Q: What chemical problem does this site pose for an antibody?

A: The target, an acyl carrier protein from Streptomycetaceae, offers a largely helical surface where threonines and charged side chains mingle with a few hydrophobic ones. A binder must cover the greasy parts without burying polar groups that lack a partner. Every structure and binding outcome here is computed, with no experiment behind it.

Q: The target sequence is: MTTTRYAHLTHRLVHKFQVDPAVIHPEASLSDLELDSLAVVELTMTLQDDWGISLDNSETPPGTTLSQLLSMAAQAPPLNP

The starting antibody Fv is: VH: EVQLQQSGAELVKPGASVKLSCKASGYISPVNDLYWVKQRPGQGPEWIGEIDNLLGEIKFNEKFKSKATLTVDKSSSTAYIQLSSLTSEDSAVYYCSSVELNPLLVTLTEYWGQGTTLTVSS VL: DVVMTQTPKFLLVSAGDRVTITCKASQSISDFLAWYQQKPGQSPKLLIYYADVRYTGVPDRFTGSGYGTDFTFTISAVQAEDLAVYFCQQQRNDPPTFGGGTKLEIK

In silico complex, binder last:
Amino acid sequence: MTTTRYAHLTHRLVHKFQVDPAVIHPEASLSDLELDSLAVVELTMTLQDDWGISLDNSETPPGTTLSQLLSMAAQAPPLNP
Amino acid sequence: EVQLQQSGAELVKPGASVKLSCKASGYISPVNDLYWVKQRPGQGPEWIGEIDNLLGEIKFNEKFKSKATLTVDKSSSTAYIQLSSLTSEDSAVYYCSSVELNPLLVTLTEYWGQGTTLTVSS
Amino acid sequence: DVVMTQTPKFLLVSAGDRVTITCKASQSISDFLAWYQQKPGQSPKLLIYYADVRYTGVPDRFTGSGYGTDFTFTISAVQAEDLAVYFCQQQRNDPPTFGGGTKLEIK
């Protein structure tokens, strides 16, 4: 299996951040998932570690969708070049 | 439920090109990815590349970048792999595979085509 | 590329035996590891993903564990239908790469 980053992101959202699976879809915003600013920082750090990338937290306002977050990740530089 | 139907076996000459197909039937989630895998007899599979339906991106294993071209026809739900400048090293079974996320259960379903045998012989 | 070193290459066991297969990654892959079963003449079938999550419908006798570079796959009590080749696959770094496989035969 080649696991998509979306599938892994949803796995983390459910099991680490206890997001209700019923509200997870690509166009859901971080605020739709009820993630406060601290949870967003923790999510970003988790994804940086999981994927070895550097994400810019200033680019993740509450209206950021999951698909937008994945697009940012696809363009992100390596965490430790 | 998704089913992946691959094109029939191919016998081709060295130096030729071949185009293999993988047709998806059933419901296709926008979060599905489709990838191609090469497997030579007695060896583990090799990942060739994928089409990311969510991002619309195609990614390649660098080893195959000059060998393989991946395309998709969204209207027919058919993915293609074209292999060029064929040699005996390209003789293998080629699989397409797709992963679907069930949004209600956050569970993965993985689908595999039946494989297409490519034989390159002089 | 991340190299996956899978051992052993062959196992011949009796039904009911415990089987252990290992994969070592050449660099950390976090928990991004899958285990596949491939029966003769068939496409690979997913058994375990994220190192330890059983795929839907996979019997409890199949388990996975590990994090980082060292991963283990176990069949607690082998059944006759478990005759197959087993592969690990890392999924953290492009390209995803497979181990060399373990052929399991049952006496």

How are residues named?

A: Numbering is sequential along each chain. Binder residues carry HC or LC, for heavy or light chain, and unprefixed residues belong to the target. Each design is compared with the running best, initially the starting Fv.

Q: What does HC L54V do in CDR-H2?

A: It is expected to reduce affinity. The leucine rests against the target's Y6 and P26, and with valine no reliable pose emerges. The shorter side chain may fail to reach that hydrophobic patch. The starting Fv remains the running best.

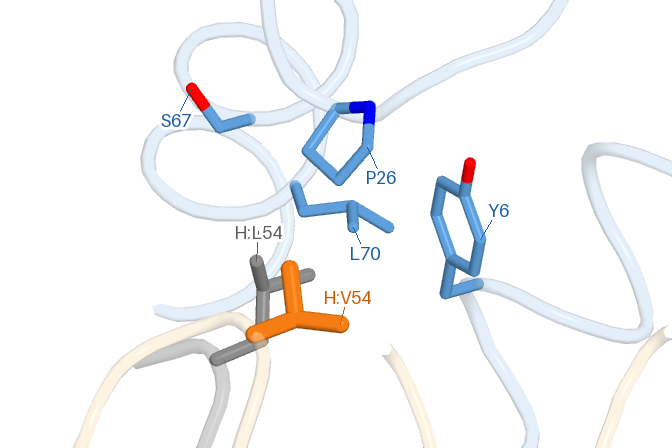
HC L54V, with the old side chain gray, the new one orange, and target Y6, P26, S67 and L70 blue. These views use one predicted model apiece and draw its polar contacts as dashes; the text follows the consensus of the predictions, so the two can differ.

Q: And LC Y49K/V53I, in the framework and CDR-L2?

A: The pair underperforms in silico and is dropped. LC Y49 lies against the target's M1, while LC V53 only grazes H11. Putting a charge beside methionine could be costly, but the resulting pose is uncertain and neither change is tested alone.

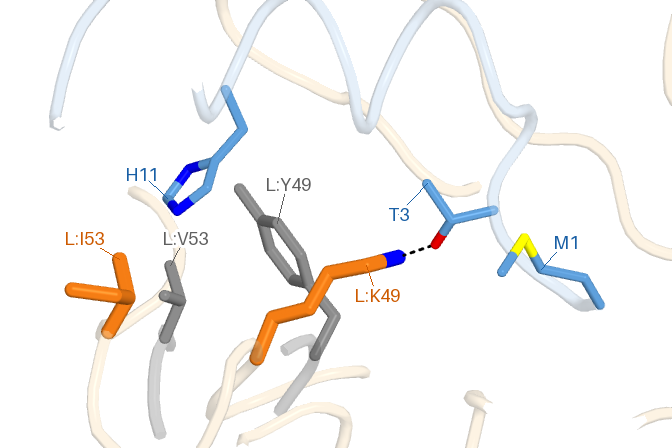
LC Y49K/V53I near target M1, T3 and H11.

Q: What about LC D94Y in CDR-L3?

A: The modelled interface improves, and this becomes the running best. The aspartate has no lasting target contact, whereas tyrosine packs against M1 and hydrogen-bonds to its backbone. A ring with a polar tip plausibly suits a residue offering both a greasy side chain and exposed backbone.

The pose also shifts. HC D33 gains hydrogen bonds to the backbone of M1 and T2, while HC V99 leaves M1 and LC Y50 leaves T3 and H11. The benefit may therefore extend beyond the tyrosine itself.

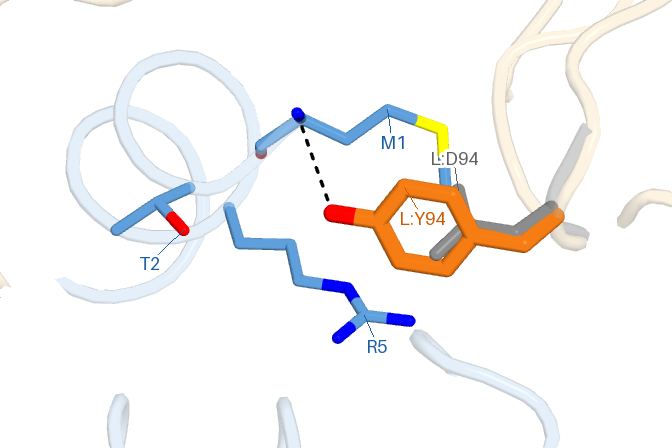
LC D94Y near target M1, T2 and R5, with the old binder laid onto the new pose.

Q: How does HC E110D, in CDR-H3, compare?

A: Predicted affinity is about the same, so the running best stays. In this pose neither acid holds a steady target contact. Elsewhere, HC V106 gains packing on T10 and HC K59 loses a hydrogen bond to the A74 backbone.

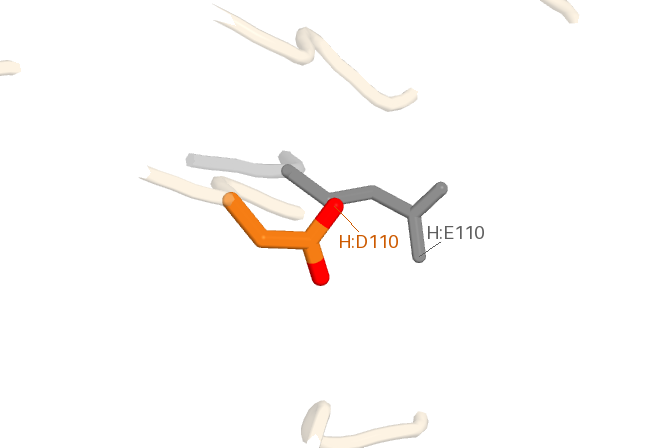
HC E110D, with no target residue close enough to draw.

Q: What happens with HC L54I/L55P in CDR-H2?

A: The modelled interface deteriorates sharply, and the pair is discarded. In the running best, HC L54 covers T2 and P26, and HC L55 covers T2, S67, L70 and S71. The variant has no dependable pose. Isoleucine branches closer to the backbone and proline constrains the loop, so either might spoil that fit.

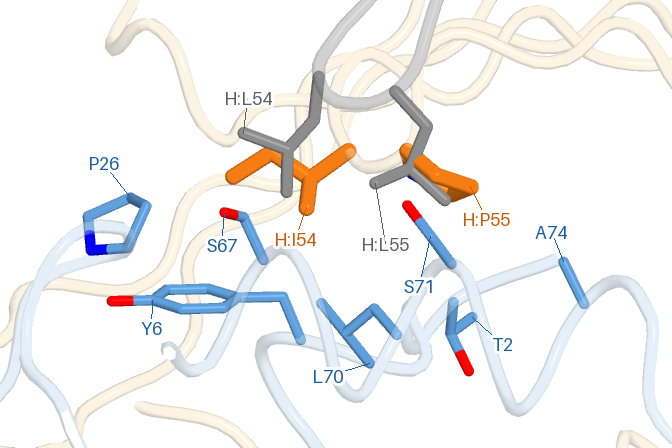
HC L54I/L55P near target T2, Y6, P26, S67, L70, S71 and A74.

Q: What does LC Y50S do in CDR-L2?

A: The design performs about equally in silico and is not adopted. The tyrosine packs against T4 and H8 and hydrogen-bonds to their backbone, while serine keeps no steady contact. The hydrogen bond from LC D31 to H8 also goes. These losses don't explain the even result.

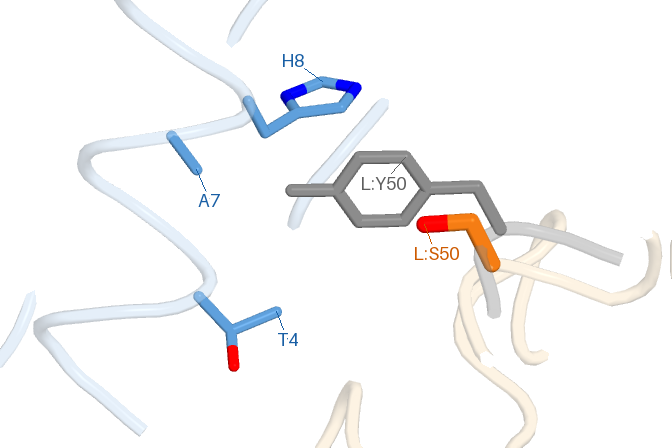
LC Y50S near target T4, A7 and H8.

Q: And LC Y50N at the same position?

A: Expected affinity again holds level, leaving the running best in place. Asparagine also gives up the tyrosine's contacts. HC V106 picks up T10, while HC D33 loses a hydrogen bond to T3 and LC F32 comes off T4. Together, the two substitutions suggest that this ring contributes less than its contacts imply.

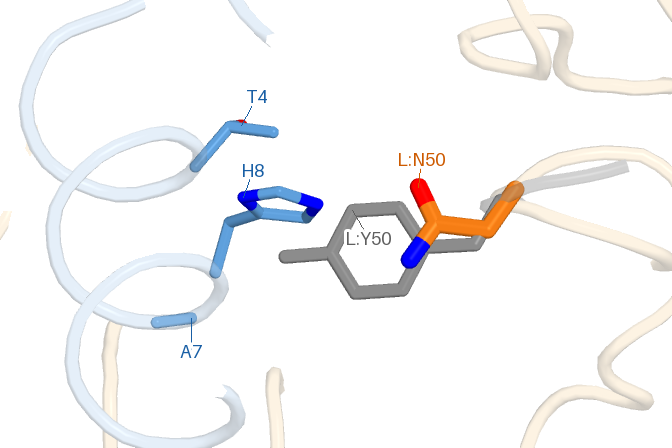
LC Y50N near target T4, A7 and H8.

Q: How does LC R92W, in CDR-L3, fare?

A: It underperforms in silico and is set aside. Arginine hydrogen-bonds to the backbone of D49 and D50 and leans on W51. Tryptophan lies across D50, W51 and G52 and bonds to R5 through its own backbone, but loses the arginine's hydrogen bonds. Others vanish at Q75, A74 and H8. Bulky packing may be a poor trade for those polar contacts, even with gains at Y6 and T10.

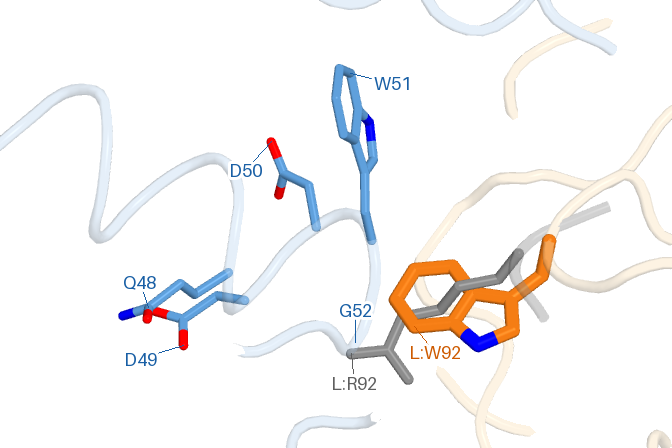
LC R92W near target Q48, D49, D50, W51 and G52.

Q: What of HC V99S with LC P96V, one in each CDR3?

A: The combination is expected to reduce affinity and is not kept. HC V99 touches T3 and LC P96 touches M1, but the variant cannot be placed with confidence. Serine removes hydrophobic surface and losing proline may loosen the loop. Their effects cannot be separated.

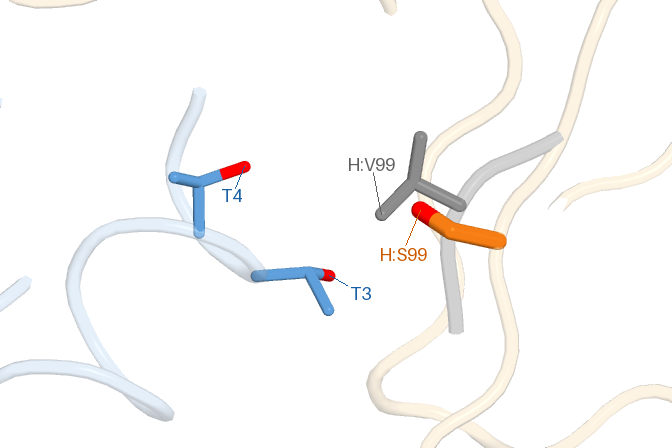
HC V99S near target T3 and T4, with the variant laid onto the earlier design's pose.

Q: And HC L34I with LC N93S, in CDR-H1 and CDR-L3?

A: The modelled interface is about as good as before, and neither change is carried forward. HC position 34 has no steady target contact with either residue, and LC position 93 only brushes M1 in both forms. HC L108 gains packing on T3 and A7, apparently to little effect.

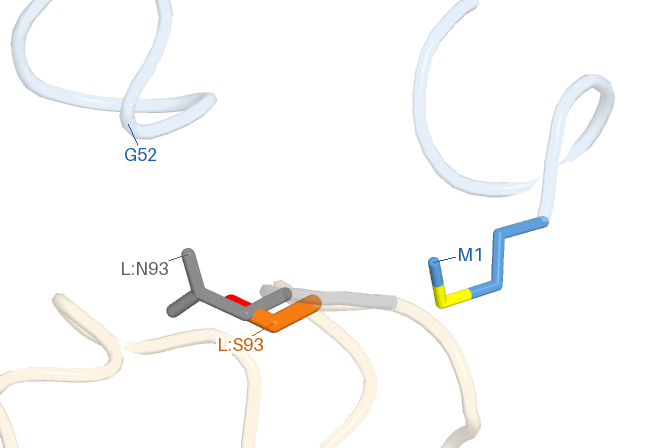
LC N93S near target M1 and G52.

Q: What does HC D33P do in CDR-H1?

A: It is expected to reduce affinity greatly, so the aspartate stays. HC D33 hydrogen-bonds to the backbone of M1, T2 and T3, packs on both threonines, and engages T3 through its own backbone too. Proline has neither a carboxylate nor a backbone NH, which probably explains why no convincing pose remains.

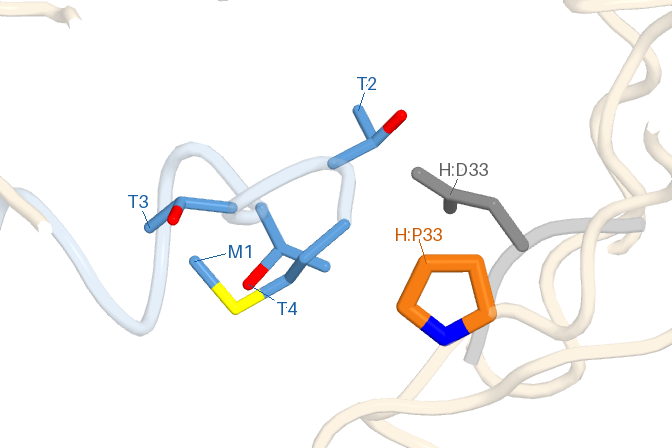
HC D33P near target M1, T2, T3 and T4.

Q: What about HC E57I in CDR-H2 with LC R92N?

A: This design underperforms in silico and is dropped. HC E57 hydrogen-bonds to S71 and Q75, which an isoleucine side chain cannot do, and the replacement merely skims A74. The asparagine makes only faint contacts in place of the arginine's bonds to D49 and D50. LC S30 gains packing on D50, but either loss could outweigh that.

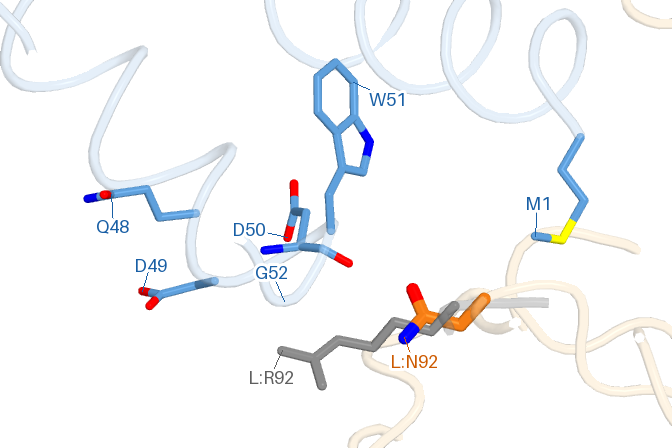
LC R92N near target M1, Q48, D49, D50, W51 and G52.

Q: How does HC N32P/D52T, in CDR-H1 and CDR-H2, turn out?

A: The modelled interface deteriorates badly, and the running best stands. HC N32 bonds to T3 through its backbone, and HC D52 both hydrogen-bonds to T2 and packs against it. No trustworthy pose is found for the pair. Each change could disturb the polar grip on these threonines, so neither can be singled out.

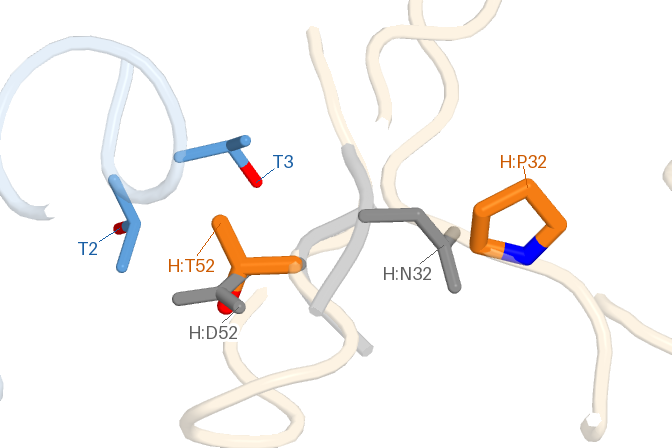
HC N32P/D52T near target T2 and T3, with the variant laid onto the earlier design's pose.

Q: And HC D33T with LC R92K?

A: It underperforms by a wide margin in silico and is discarded. Threonine lacks the carboxylate that HC D33 presents to the target's first residues. Lysine keeps the charge beside D49 and D50 but offers less hydrogen-bonding capacity than arginine. The pose is unresolved, and although the proline result casts suspicion on HC position 33, this pair cannot prove the cause.

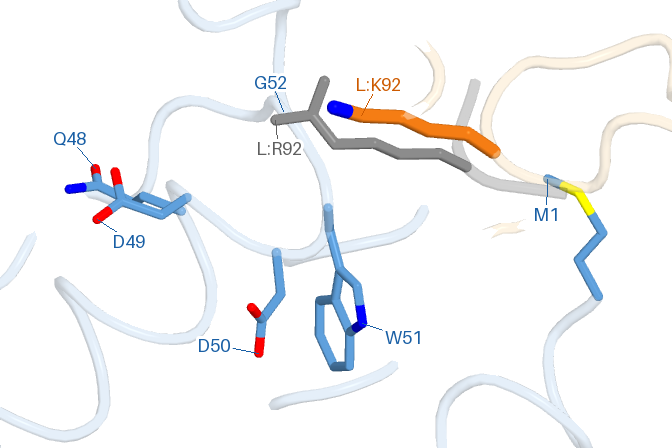
LC R92K near target M1, Q48, D49, D50, W51 and G52.

Q: What happens with HC D33N and LC Y94A?

A: Together they are expected to reduce affinity, and both are left behind. Asparagine only packs on T4, losing the bonds to M1, T2 and T3, while alanine loses the tyrosine's hold on M1. The pose moves: HC Y35 and HC L108 reach M1, as HC E50 releases M1 and HC D52 releases T2. The N-terminal contacts seem interdependent, though the two changes remain entangled.

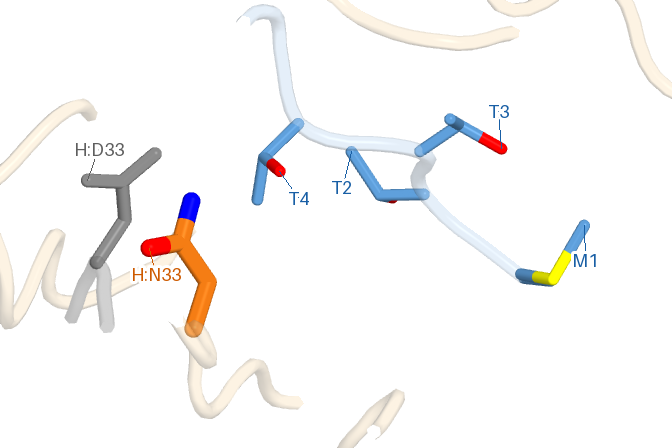
HC D33N near target M1, T2, T3 and T4.

Q: What does HC L55F do on its own?

A: The modelled interface deteriorates, so leucine is retained. Phenylalanine still meets T2, S67 and L70, but no longer S71. HC E57 and HC K59 lose their hydrogen bonds to Q75 and A74, and HC D33 loses packing on T2. The larger, flat ring may nudge its neighbours out of position.

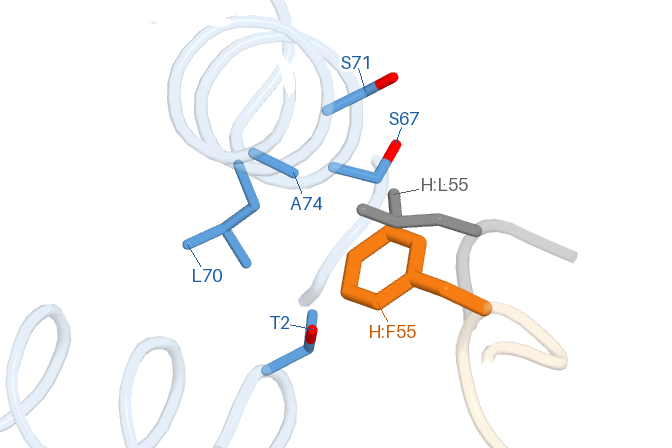
HC L55F near target T2, S67, L70, S71 and A74.

Q: What about LC F32L/R92S, in CDR-L1 and CDR-L3?

A: The pair is expected to enhance affinity greatly and becomes the running best. Leucine keeps the phenylalanine's packing on H8 and D50 but gives up T4 and W51. Serine retains a hydrogen bond to the D50 backbone and bonds to R5 through its own backbone, while leaving D49 and W51. LC S30 now packs on D50, LC Q91 on T4 and LC Y94 on R5, although HC E57 loses Q75 and LC Y50 loses its bond to T4.

Two smaller side chains may let the light chain settle more snugly. Neither change can take the credit alone. The R5 bond also appears with tryptophan, and asparagine is small too, yet both of those designs underperform in silico.

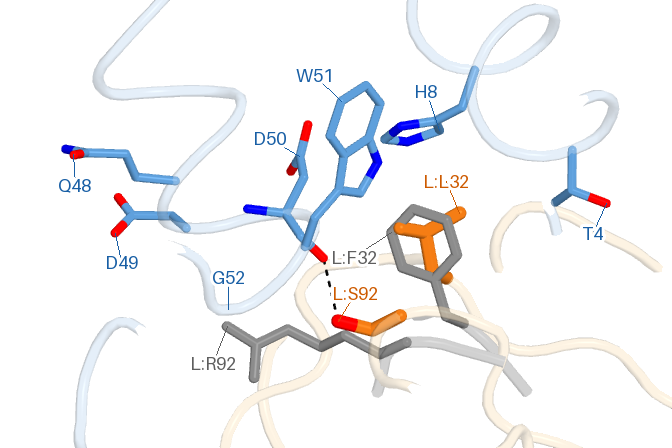
LC F32L/R92S near target T4, H8, Q48, D49, D50, W51 and G52.

Q: And LC D31W in CDR-L1?

A: It underperforms the running best in silico and is not adopted. The aspartate forms a salt bridge with R12 and a hydrogen bond with H8, despite sitting near the like-charged D50. Tryptophan replaces these with packing on H8, H11 and R12, while LC Y50 comes off H8 and HC V99 off T3. Charge pairing seems more valuable here than extra surface.

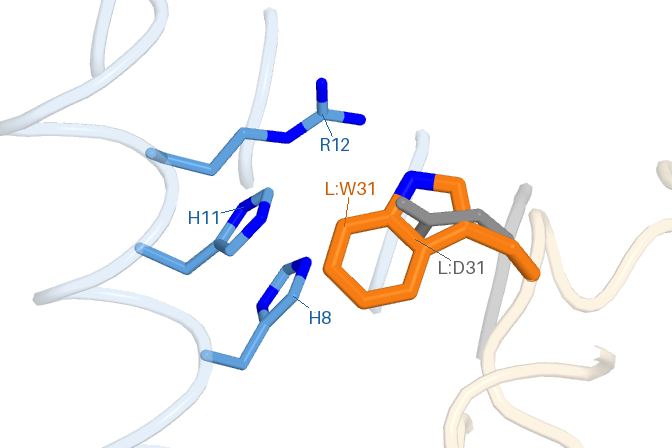
LC D31W near target H8, H11 and R12.

Q: Which design is best overall?

A: The one carrying LC F32L/R92S/D94Y, which far outperforms the start in silico and has a confidently predicted interface. Its sequence is: VH: EVQLQQSGAELVKPGASVKLSCKASGYISPVNDLYWVKQRPGQGPEWIGEIDNLLGEIKFNEKFKSKATLTVDKSSSTAYIQLSSLTSEDSAVYYCSSVELNPLLVTLTEYWGQGTTLTVSS VL: DVVMTQTPKFLLVSAGDRVTITCKASQSISDLLAWYQQKPGQSPKLLIYYADVRYTGVPDRFTGSGYGTDFTFTISAVQAEDLAVYFCQQQSNYPPTFGGGTKLEIK

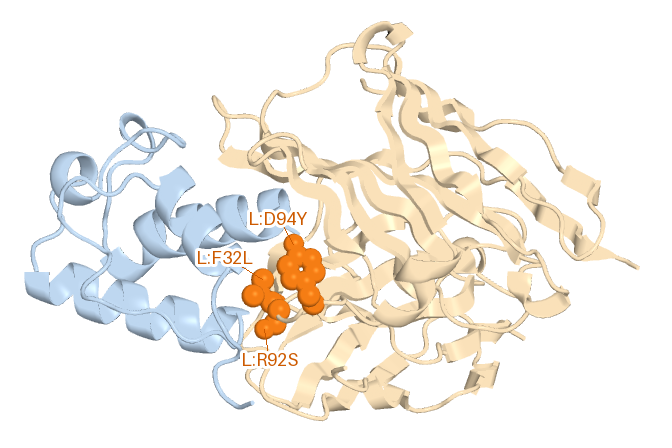
The final complex, with the target pale blue, the binder pale orange and side chains that differ from the start as orange spheres.

Q: What does this target want from a binder?

A: The predictions favor a close grip on its N-terminus. LC Y94 supplies a ring and a hydrogen bond for M1, supported by HC E50 and LC P96. HC D33, HC D52 and the HC N32 backbone provide polar partners for T2 and T3. Beside them, the models prefer leucines at HC positions 54 and 55, covering T2, P26, L70 and S71, while hydrophobic CDR-H3 residues line T3, Y6, A7 and T10.

On the light chain, the predictions favor an acid at position 31 facing H8 and R12, and the compact pairing of LC L32 and LC S92 around D50. LC Y50 tolerates small polar replacements in the background tested.

They argue against proline at HC position 33, and every design that replaces that aspartate fares worse. They also disfavor valine at HC position 54 and large aromatics at HC position 55 or LC positions 31 and 92, where added bulk comes with lost hydrogen bonds.